The target was a cytoplasmic protein from an Acidobacteriota bacterium, possibly a single domain of it.

Target sequence: MAADPVEVDPKHYVVEFENDRVRVLRVKFGPHEKSVMHAHPEGISVSLTGRDMKFTLPNGRMRHLLGRAGDVVWYEAHEHLAENLSAQPYESIHIELKK

Starting minibinder sequence: MSKKDRELLAKLERTLAWFELAEENLKKFIEMVKQENEEAKKEGDKEKLKYSEKAIASMEEYVEVFKENKKLIEKAIERLKKKQ

A model of the two together, with the target as the first chain:
Amino acid sequence: MAADPVEVDPKHYVVEFENDRVRVLRVKFGPHEKSVMHAHPEGISVSLTGRDMKFTLPNGRMRHLLGRAGDVVWYEAHEHLAENLSAQPYESIHIELKK
Amino acid sequence: MSKKDRELLAKLERTLAWFELAEENLKKFIEMVKQENEEAKKEGDKEKLKYSEKAIASMEEYVEVFKENKKLIEKAIERLKKKQ
């Protein structure tokens, strides 16, 4: 995994809680905001708001992600650029297990 | 209770609530996926198998770790309250 989002995009990714087993990120995107390209290990994302996001992968492929508050997504380790396509802020919690 | 302690308490309670939400919704998601996988296996429909058994096992590990961390956070909240 190349770029940790907390280090390369601290505007959008902040550590909220961390111990020897987990790291919990608070994820915040204002309207239409984009991240830089970054990498996540395997993790669980829980949306706190509605979601209208676009993920752009390193190969240029795009994924459009719609969802509701409370939705849970399990992700394999991946790299992406994220963009909030909504005029409303997006917030989520991203939970990573440490091995 | 000091201002720093109130801020830490609020952070811990917020994090606890997030682990509770995550655990509850992940359990529901796992049960749904297991049911869909069983139906897909009976019908031989590989396109309905969106999550491997390895992925499901990983999600179940998350549920257990969420439970463990909820207990740890609850104890931290208790210690902070007794300290005041």

All structures and binding effects described here were predicted by computation, and none was measured in an experiment.

The Y62K+E68M mutant ranked far lower than the starting design, which remained the parent sequence. In the binder's second helix, Tyr62 had lain against target Glu42, Gly43, Ile44 and Leu97 and hydrogen-bonded to the backbone there, while Glu68 had formed a salt bridge with target Arg21. The mutant could not be placed reliably on the target. A flexible, charged lysine was probably a poor substitute for the ring, although the removal of the acid may also have mattered.

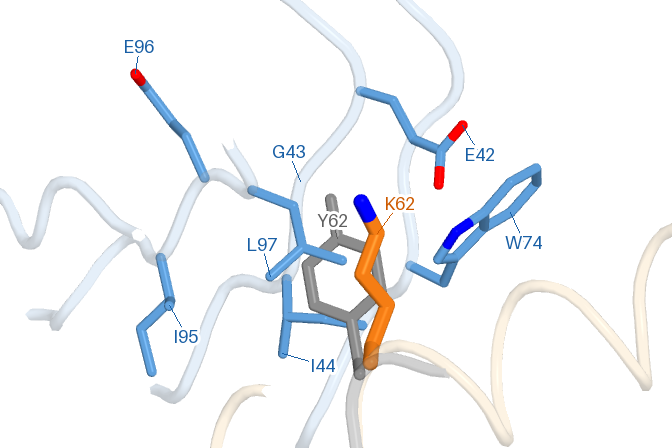
Y62K, overlaid on the parent pose near target Glu42, Gly43, Ile44 and Leu97, with the old side chain in gray, the new one in orange and target residues in blue. Dashes in these pictures mark polar contacts in a single prediction; the text counts only contacts that most of the models share.

F19E+E68M also ranked far lower than the parent sequence. Phe19, in the binder's first helix, had rested on target Phe17, Val24 and Ile95, whereas glutamate made no lasting contact, and neighboring binder Trp18 lost touch with target Glu16 and Arg26. Met68 still reached target Arg21 but could not pair with its charge. A carboxylate facing a hydrophobic patch was a likely cost, though the two swaps were not separated.

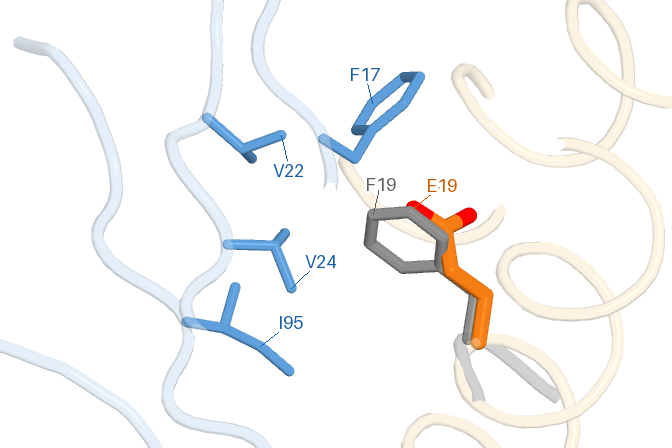
F19E beside target Phe17, Val22, Val24 and Ile95.

With F66K+N69A, the design ranked far lower and had no dependable binding pose. Binder Phe66 had covered target Ile44 and Ile95, and Asn69, a helical turn away, had hydrogen-bonded to target Asn19 and touched target Val22. Lysine would bring a charge to a nonpolar surface, and alanine has no side-chain group for hydrogen bonding, so either swap could have contributed.

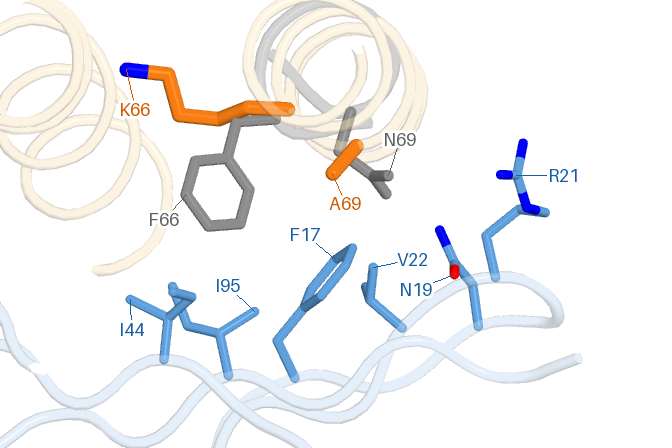
F66K+N69A, overlaid on the parent pose near target Asn19, Val22, Ile44 and Ile95.

T15V+Y62F ranked higher and became the parent sequence. Binder Val15 kept threonine's contact with target Phe17, offering the ring a methyl group in place of a hydroxyl. Phe62 gave up tyrosine's backbone hydrogen bonds but still lay against target Glu42, Gly43, Ile44 and Leu97. Those bonds were therefore dispensable in this combination. A better nonpolar match at one or both positions may explain the gain.

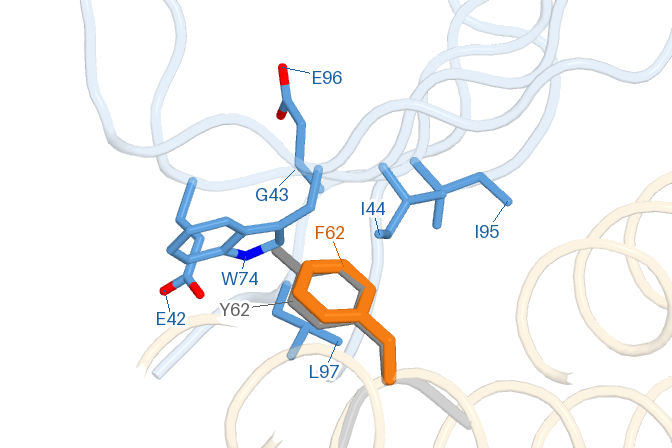
Y62F among target Glu42, Gly43, Ile44 and Leu97.

The L21I+M59F mutant ranked far lower than this new parent sequence. Binder Leu21 had sat against target Val46, which isoleucine only grazed, while Phe59 retained methionine's contact with target Trp74. Elsewhere, binder Asn25 lost its hydrogen bond to the backbone of target Gly70, and binder Phe66 came away from target Ile44. The branching of isoleucine or the rigid bulk of phenylalanine may have shifted the helices, even though both swaps preserved hydrophobic character.

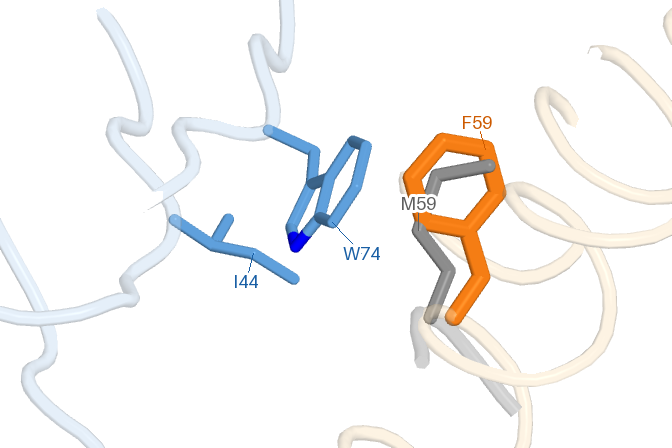
M59F next to target Ile44 and Trp74.

S58V+F62V ranked far lower, and its position on the target was uncertain. In the parent sequence, binder Ser58 hydrogen-bonded to target Glu42 and Trp74, bonds that a valine side chain cannot make. Valine at binder position 62 was probably also too short to span the surface from target Glu42 to Leu97 as phenylalanine had.

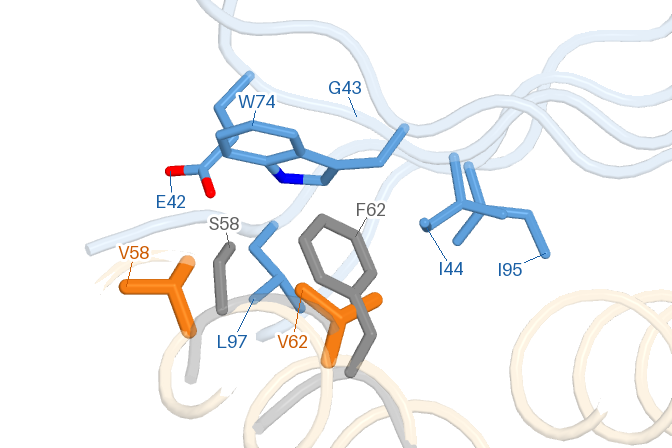
S58V+F62V, overlaid on the parent pose near target Glu42, Ile44, Trp74 and Leu97.

The L49I+N69Q mutant ranked higher and was carried forward as the parent sequence. Neither leucine nor isoleucine at binder position 49 made a persistent contact with the target. Binder Gln69 preserved the hydrogen bond to target Asn19 and also reached target Val22, which Asn69 had not done in the preceding parent. The longer amide offered the more direct explanation, but an effect of Ile49 within the binder could not be excluded.

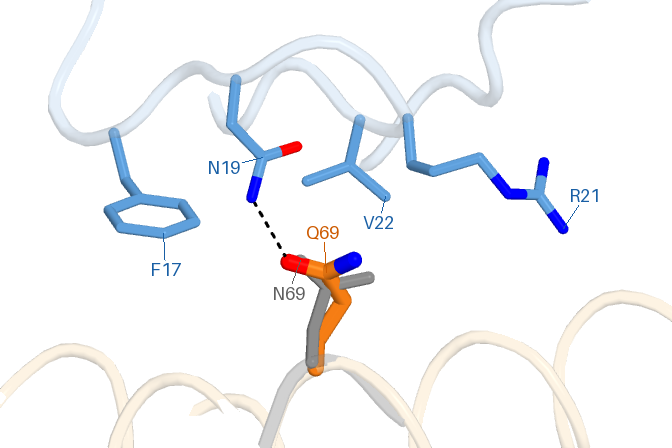
N69Q near target Phe17, Asn19, Arg21 and Val22.

K11L+V65A ranked far lower than the updated parent sequence. Binder position 11 only brushed target Glu16 with either side chain, and Ala65 still touched target Leu97, as valine had. Binder Phe19 lost target Val24, while binder Asn25 gained contact with target Val72 and binder Glu61 formed a salt bridge with target Lys99. Thinner coverage of Leu97 or the loss of a positive charge near Glu16 may have counted, but the contacts did not clearly account for so large a drop.

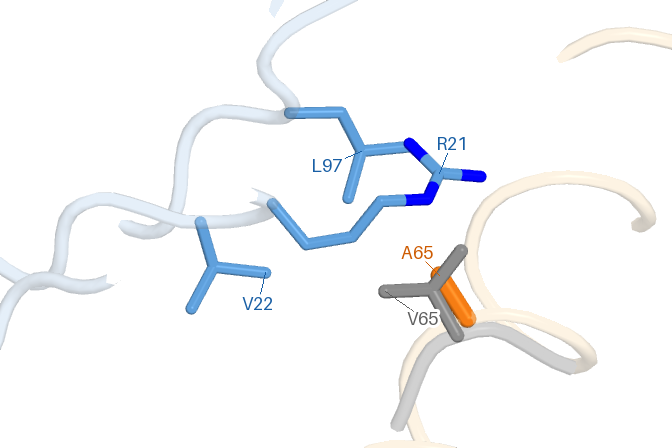
V65A beside target Arg21, Val22 and Leu97.

A55F+F62V ranked far lower and yielded no trustworthy complex. Binder Ala55 had fitted against target Trp74, where a phenyl ring may have been crowded, and Phe62 again gave way to a much smaller side chain. F62V had now accompanied a large drop with two different partners, which pointed toward the loss of that ring without isolating it.

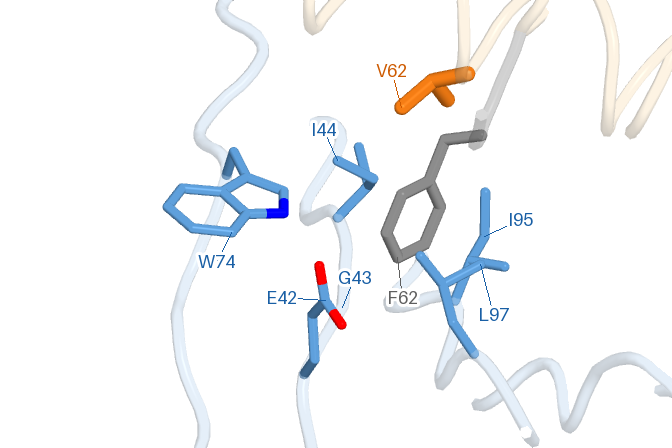
F62V with target Glu42, Gly43, Ile44, Trp74 and Leu97.

Despite adding contacts, L26F+K54R ranked far lower. Binder Phe26 kept leucine's contact with target Ile44 and extended to target Val72, and Arg54 maintained lysine's salt bridge with target Glu76. Binder Asn25 and Glu61 also picked up target Val72 and Lys99, respectively. These changes did not explain the result, and more contacts evidently did not guarantee better predicted binding.

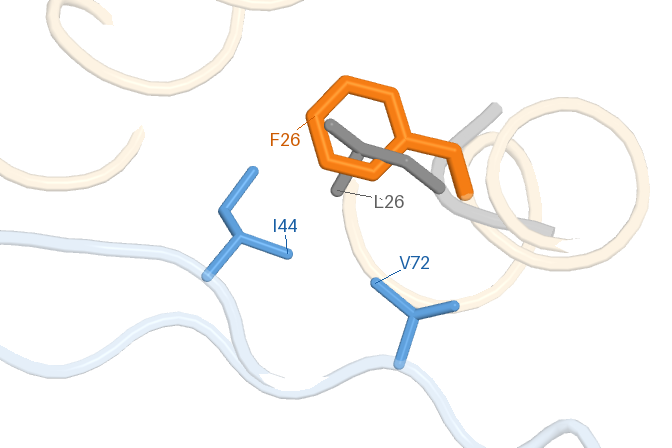
L26F beside target Ile44 and Val72.

The L26E+A55D mutant ranked far lower, with no well-defined placement on the target. Binder Leu26 and Ala55 had met target Ile44 and Trp74, respectively. Both swaps put a carboxylate against a largely nonpolar surface, where shedding water would be expected to be costly.

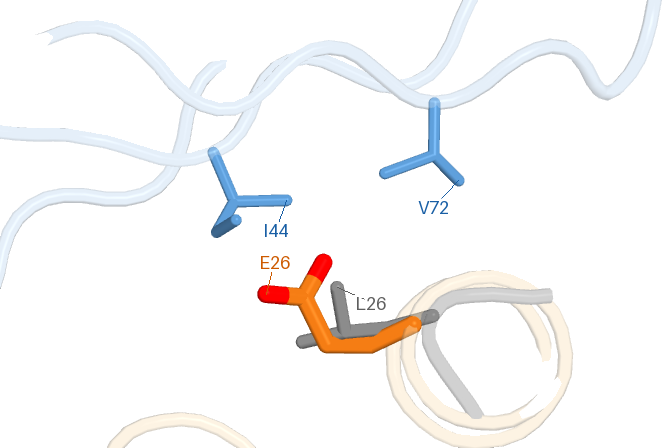
L26E, overlaid on the parent pose near target Ile44 and Val72.

L12E+A55L likewise ranked far lower. Glutamate at binder position 12 lost the faint contact that leucine had made with target Phe17. Leu55 still touched target Trp74, but binder Tyr51 no longer did, and binder Ser58 lost its hydrogen bonds to target Glu42 and Trp74. A new contact between binder Asn25 and target Val72 did not compensate. The pattern suggested that the branched leucine disturbed the fit around the tryptophan.

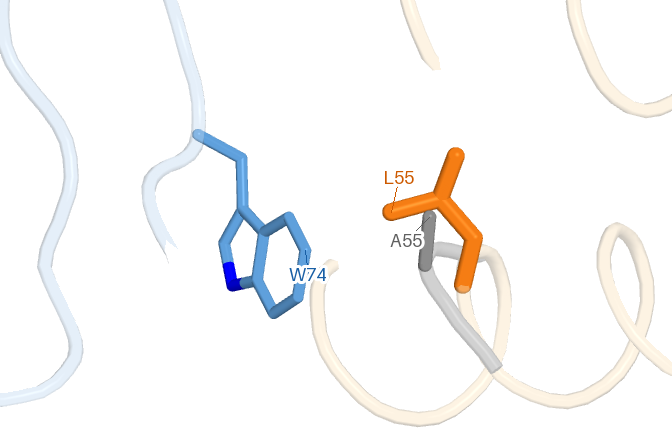
A55L against target Trp74.

L21Y+E61M ranked lower, although the drop was less severe. Binder Tyr21 kept leucine's contact with target Val46, reached target Gly70 and Val72, and hydrogen-bonded to the Gly70 backbone. Binder Asn25 lost its own bond to that backbone, so tyrosine appeared to replace an interaction more than add one. Met61 lay against target Leu97 as glutamate had, and its share in the outcome was unresolved.

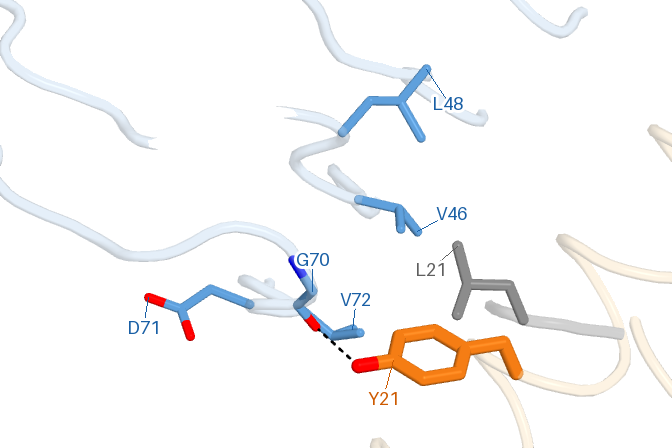
L21Y near target Val46, Leu48, Gly70 and Val72.

For M59K+Q69K, the design ranked far lower and its pose was unreliable. Binder Met59 had provided a nonpolar contact with target Trp74, and Gln69 had engaged target Asn19 and Val22. The swaps introduced a charge at both sites, and lysine at position 69 may have been particularly ill suited to the vicinity of target Arg21.

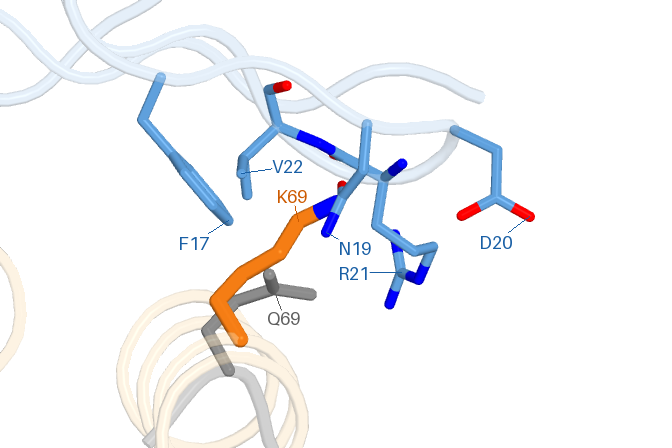
Q69K, overlaid on the parent pose near target Asn19, Arg21 and Val22.

F62R+F66L ranked far lower, and again no credible binding arrangement emerged. The two binder rings had together covered target Ile44, Ile95 and Leu97. Leucine at position 66 remained hydrophobic, whereas arginine at position 62 brought a charge to that patch. Arginine was the likelier cause, given the earlier mutant with lysine at the same position.

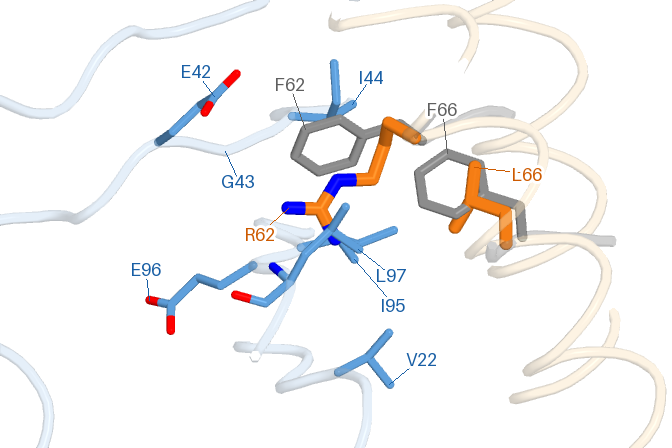
F62R+F66L, overlaid on the parent pose near target Glu42, Ile44, Ile95 and Leu97.

V15I+A55Q ranked about level with the parent sequence and was not adopted. Binder Ile15 and Gln55 preserved the contacts with target Phe17 and Trp74, respectively, and binder Glu61 gained a salt bridge with target Lys99. Position 55 thus did not strictly require a small residue. An unbranched, neutral glutamine could perhaps bend into a space that suited phenylalanine, leucine and aspartate less well.

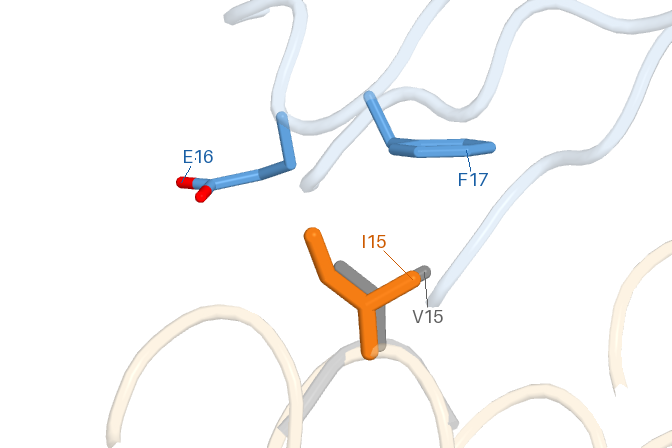
V15I beside target Glu16 and Phe17.

The F62H+Q69N mutant ranked far lower. Binder His62 still met target Ile44 and Leu97 but no longer Glu42 and Gly43. Asn69 kept the hydrogen bond to target Asn19 while losing target Val22, and binder Tyr51 gained contact with target Glu76. Both swaps reduced local coverage, consistent with a preference for a larger, less polar ring at position 62 and the longer amide at position 69.

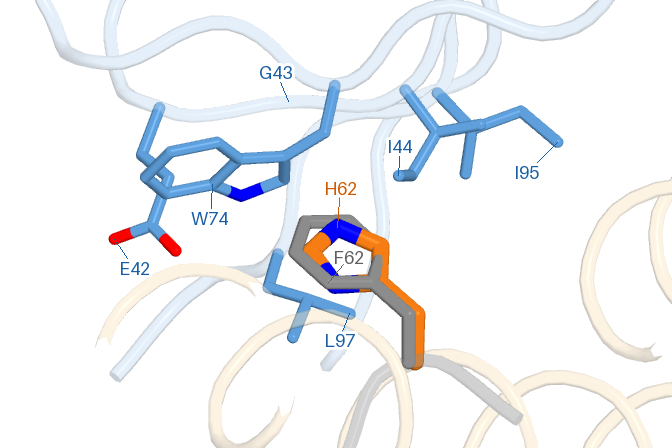
F62H among target Glu42, Gly43, Ile44 and Leu97.

A22V+I73V ranked far lower as well. Valine at binder position 22 pressed more fully on target Val46 and Ile95 than alanine had, while Val73 kept only a trace of isoleucine's contact with target Phe17. The binder lost the links from Arg14 to target Glu16, from Asn25 to the target Gly70 backbone and from Phe66 to target Ile44, although it gained contacts with target Val72 and Lys99. Extra bulk at position 22 may have wedged the surfaces apart.

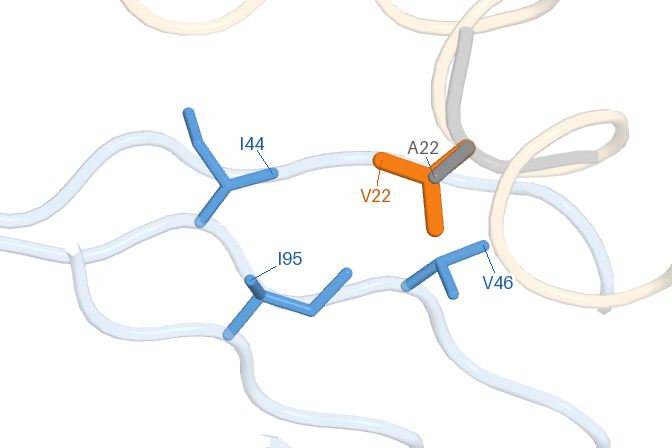
A22V near target Ile44, Val46 and Ile95.

F29P+F66I ranked about the same as the parent sequence, which was retained. Binder Pro29 only skimmed target Val72, and Ile66 only skimmed target Ile44 and Ile95, where the phenylalanines had made fuller contact. Meanwhile, binder Asn25, Phe62 and Val65 gained contacts with target Val72, Ile95 and Arg21, respectively. These neighbors may have compensated, even with a proline in the first helix, and neither ring appeared essential.

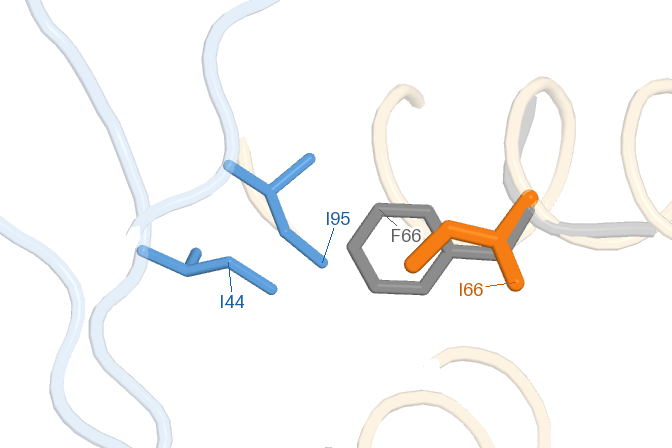
F66I beside target Ile44 and Ile95.

The best design overall carried T15V+L49I+Y62F+N69Q. It ranked far higher than the starting design, and its interface was predicted with confidence.

Final minibinder sequence: MSKKDRELLAKLERVLAWFELAEENLKKFIEMVKQENEEAKKEGDKEKIKYSEKAIASMEEFVEVFKEQKKLIEKAIERLKKKQ

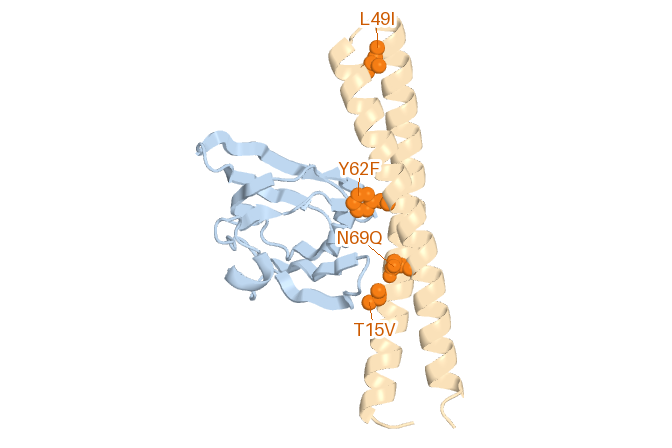
The whole final complex, with the target in pale blue, the binder in pale orange and the side chains that differ from the start as orange spheres.

Taken together, the predictions favored two helices presenting closely fitted nonpolar side chains to the target's strands, although the paired swaps left each individual preference an inference. The clearest was for a large aromatic ring at binder position 62, best seen with phenylalanine, spanning target Glu42, Gly43, Ile44 and Leu97. Binder Val15, Trp18, Phe19 and Ile73 covered the region around target Phe17 and Val24, while binder Leu21, Leu26 and Val65 met target Val46, Ile44 and Leu97, respectively. Target Trp74 was enclosed by binder Tyr51, Ala55, Ser58 and Met59. There appeared to be room for isoleucine at binder positions 15 and 66 and for glutamine at 55.

Among polar contacts, the predictions favored a small hydroxyl at binder position 58 for target Glu42 and Trp74, glutamine at 69 for target Asn19 and Val22, and Asn25 for the target Gly70 backbone. The best design also kept salt bridges from binder Arg14, Lys54 and Glu68 to target Glu16, Glu76 and Arg21, respectively. The predictions disfavored mutants with charges at binder positions 19, 26, 55, 59, 62, 66 or 69, smaller side chains at 62, 65 or 73, or bulkier hydrophobic residues at 22, 26, 55 or 59.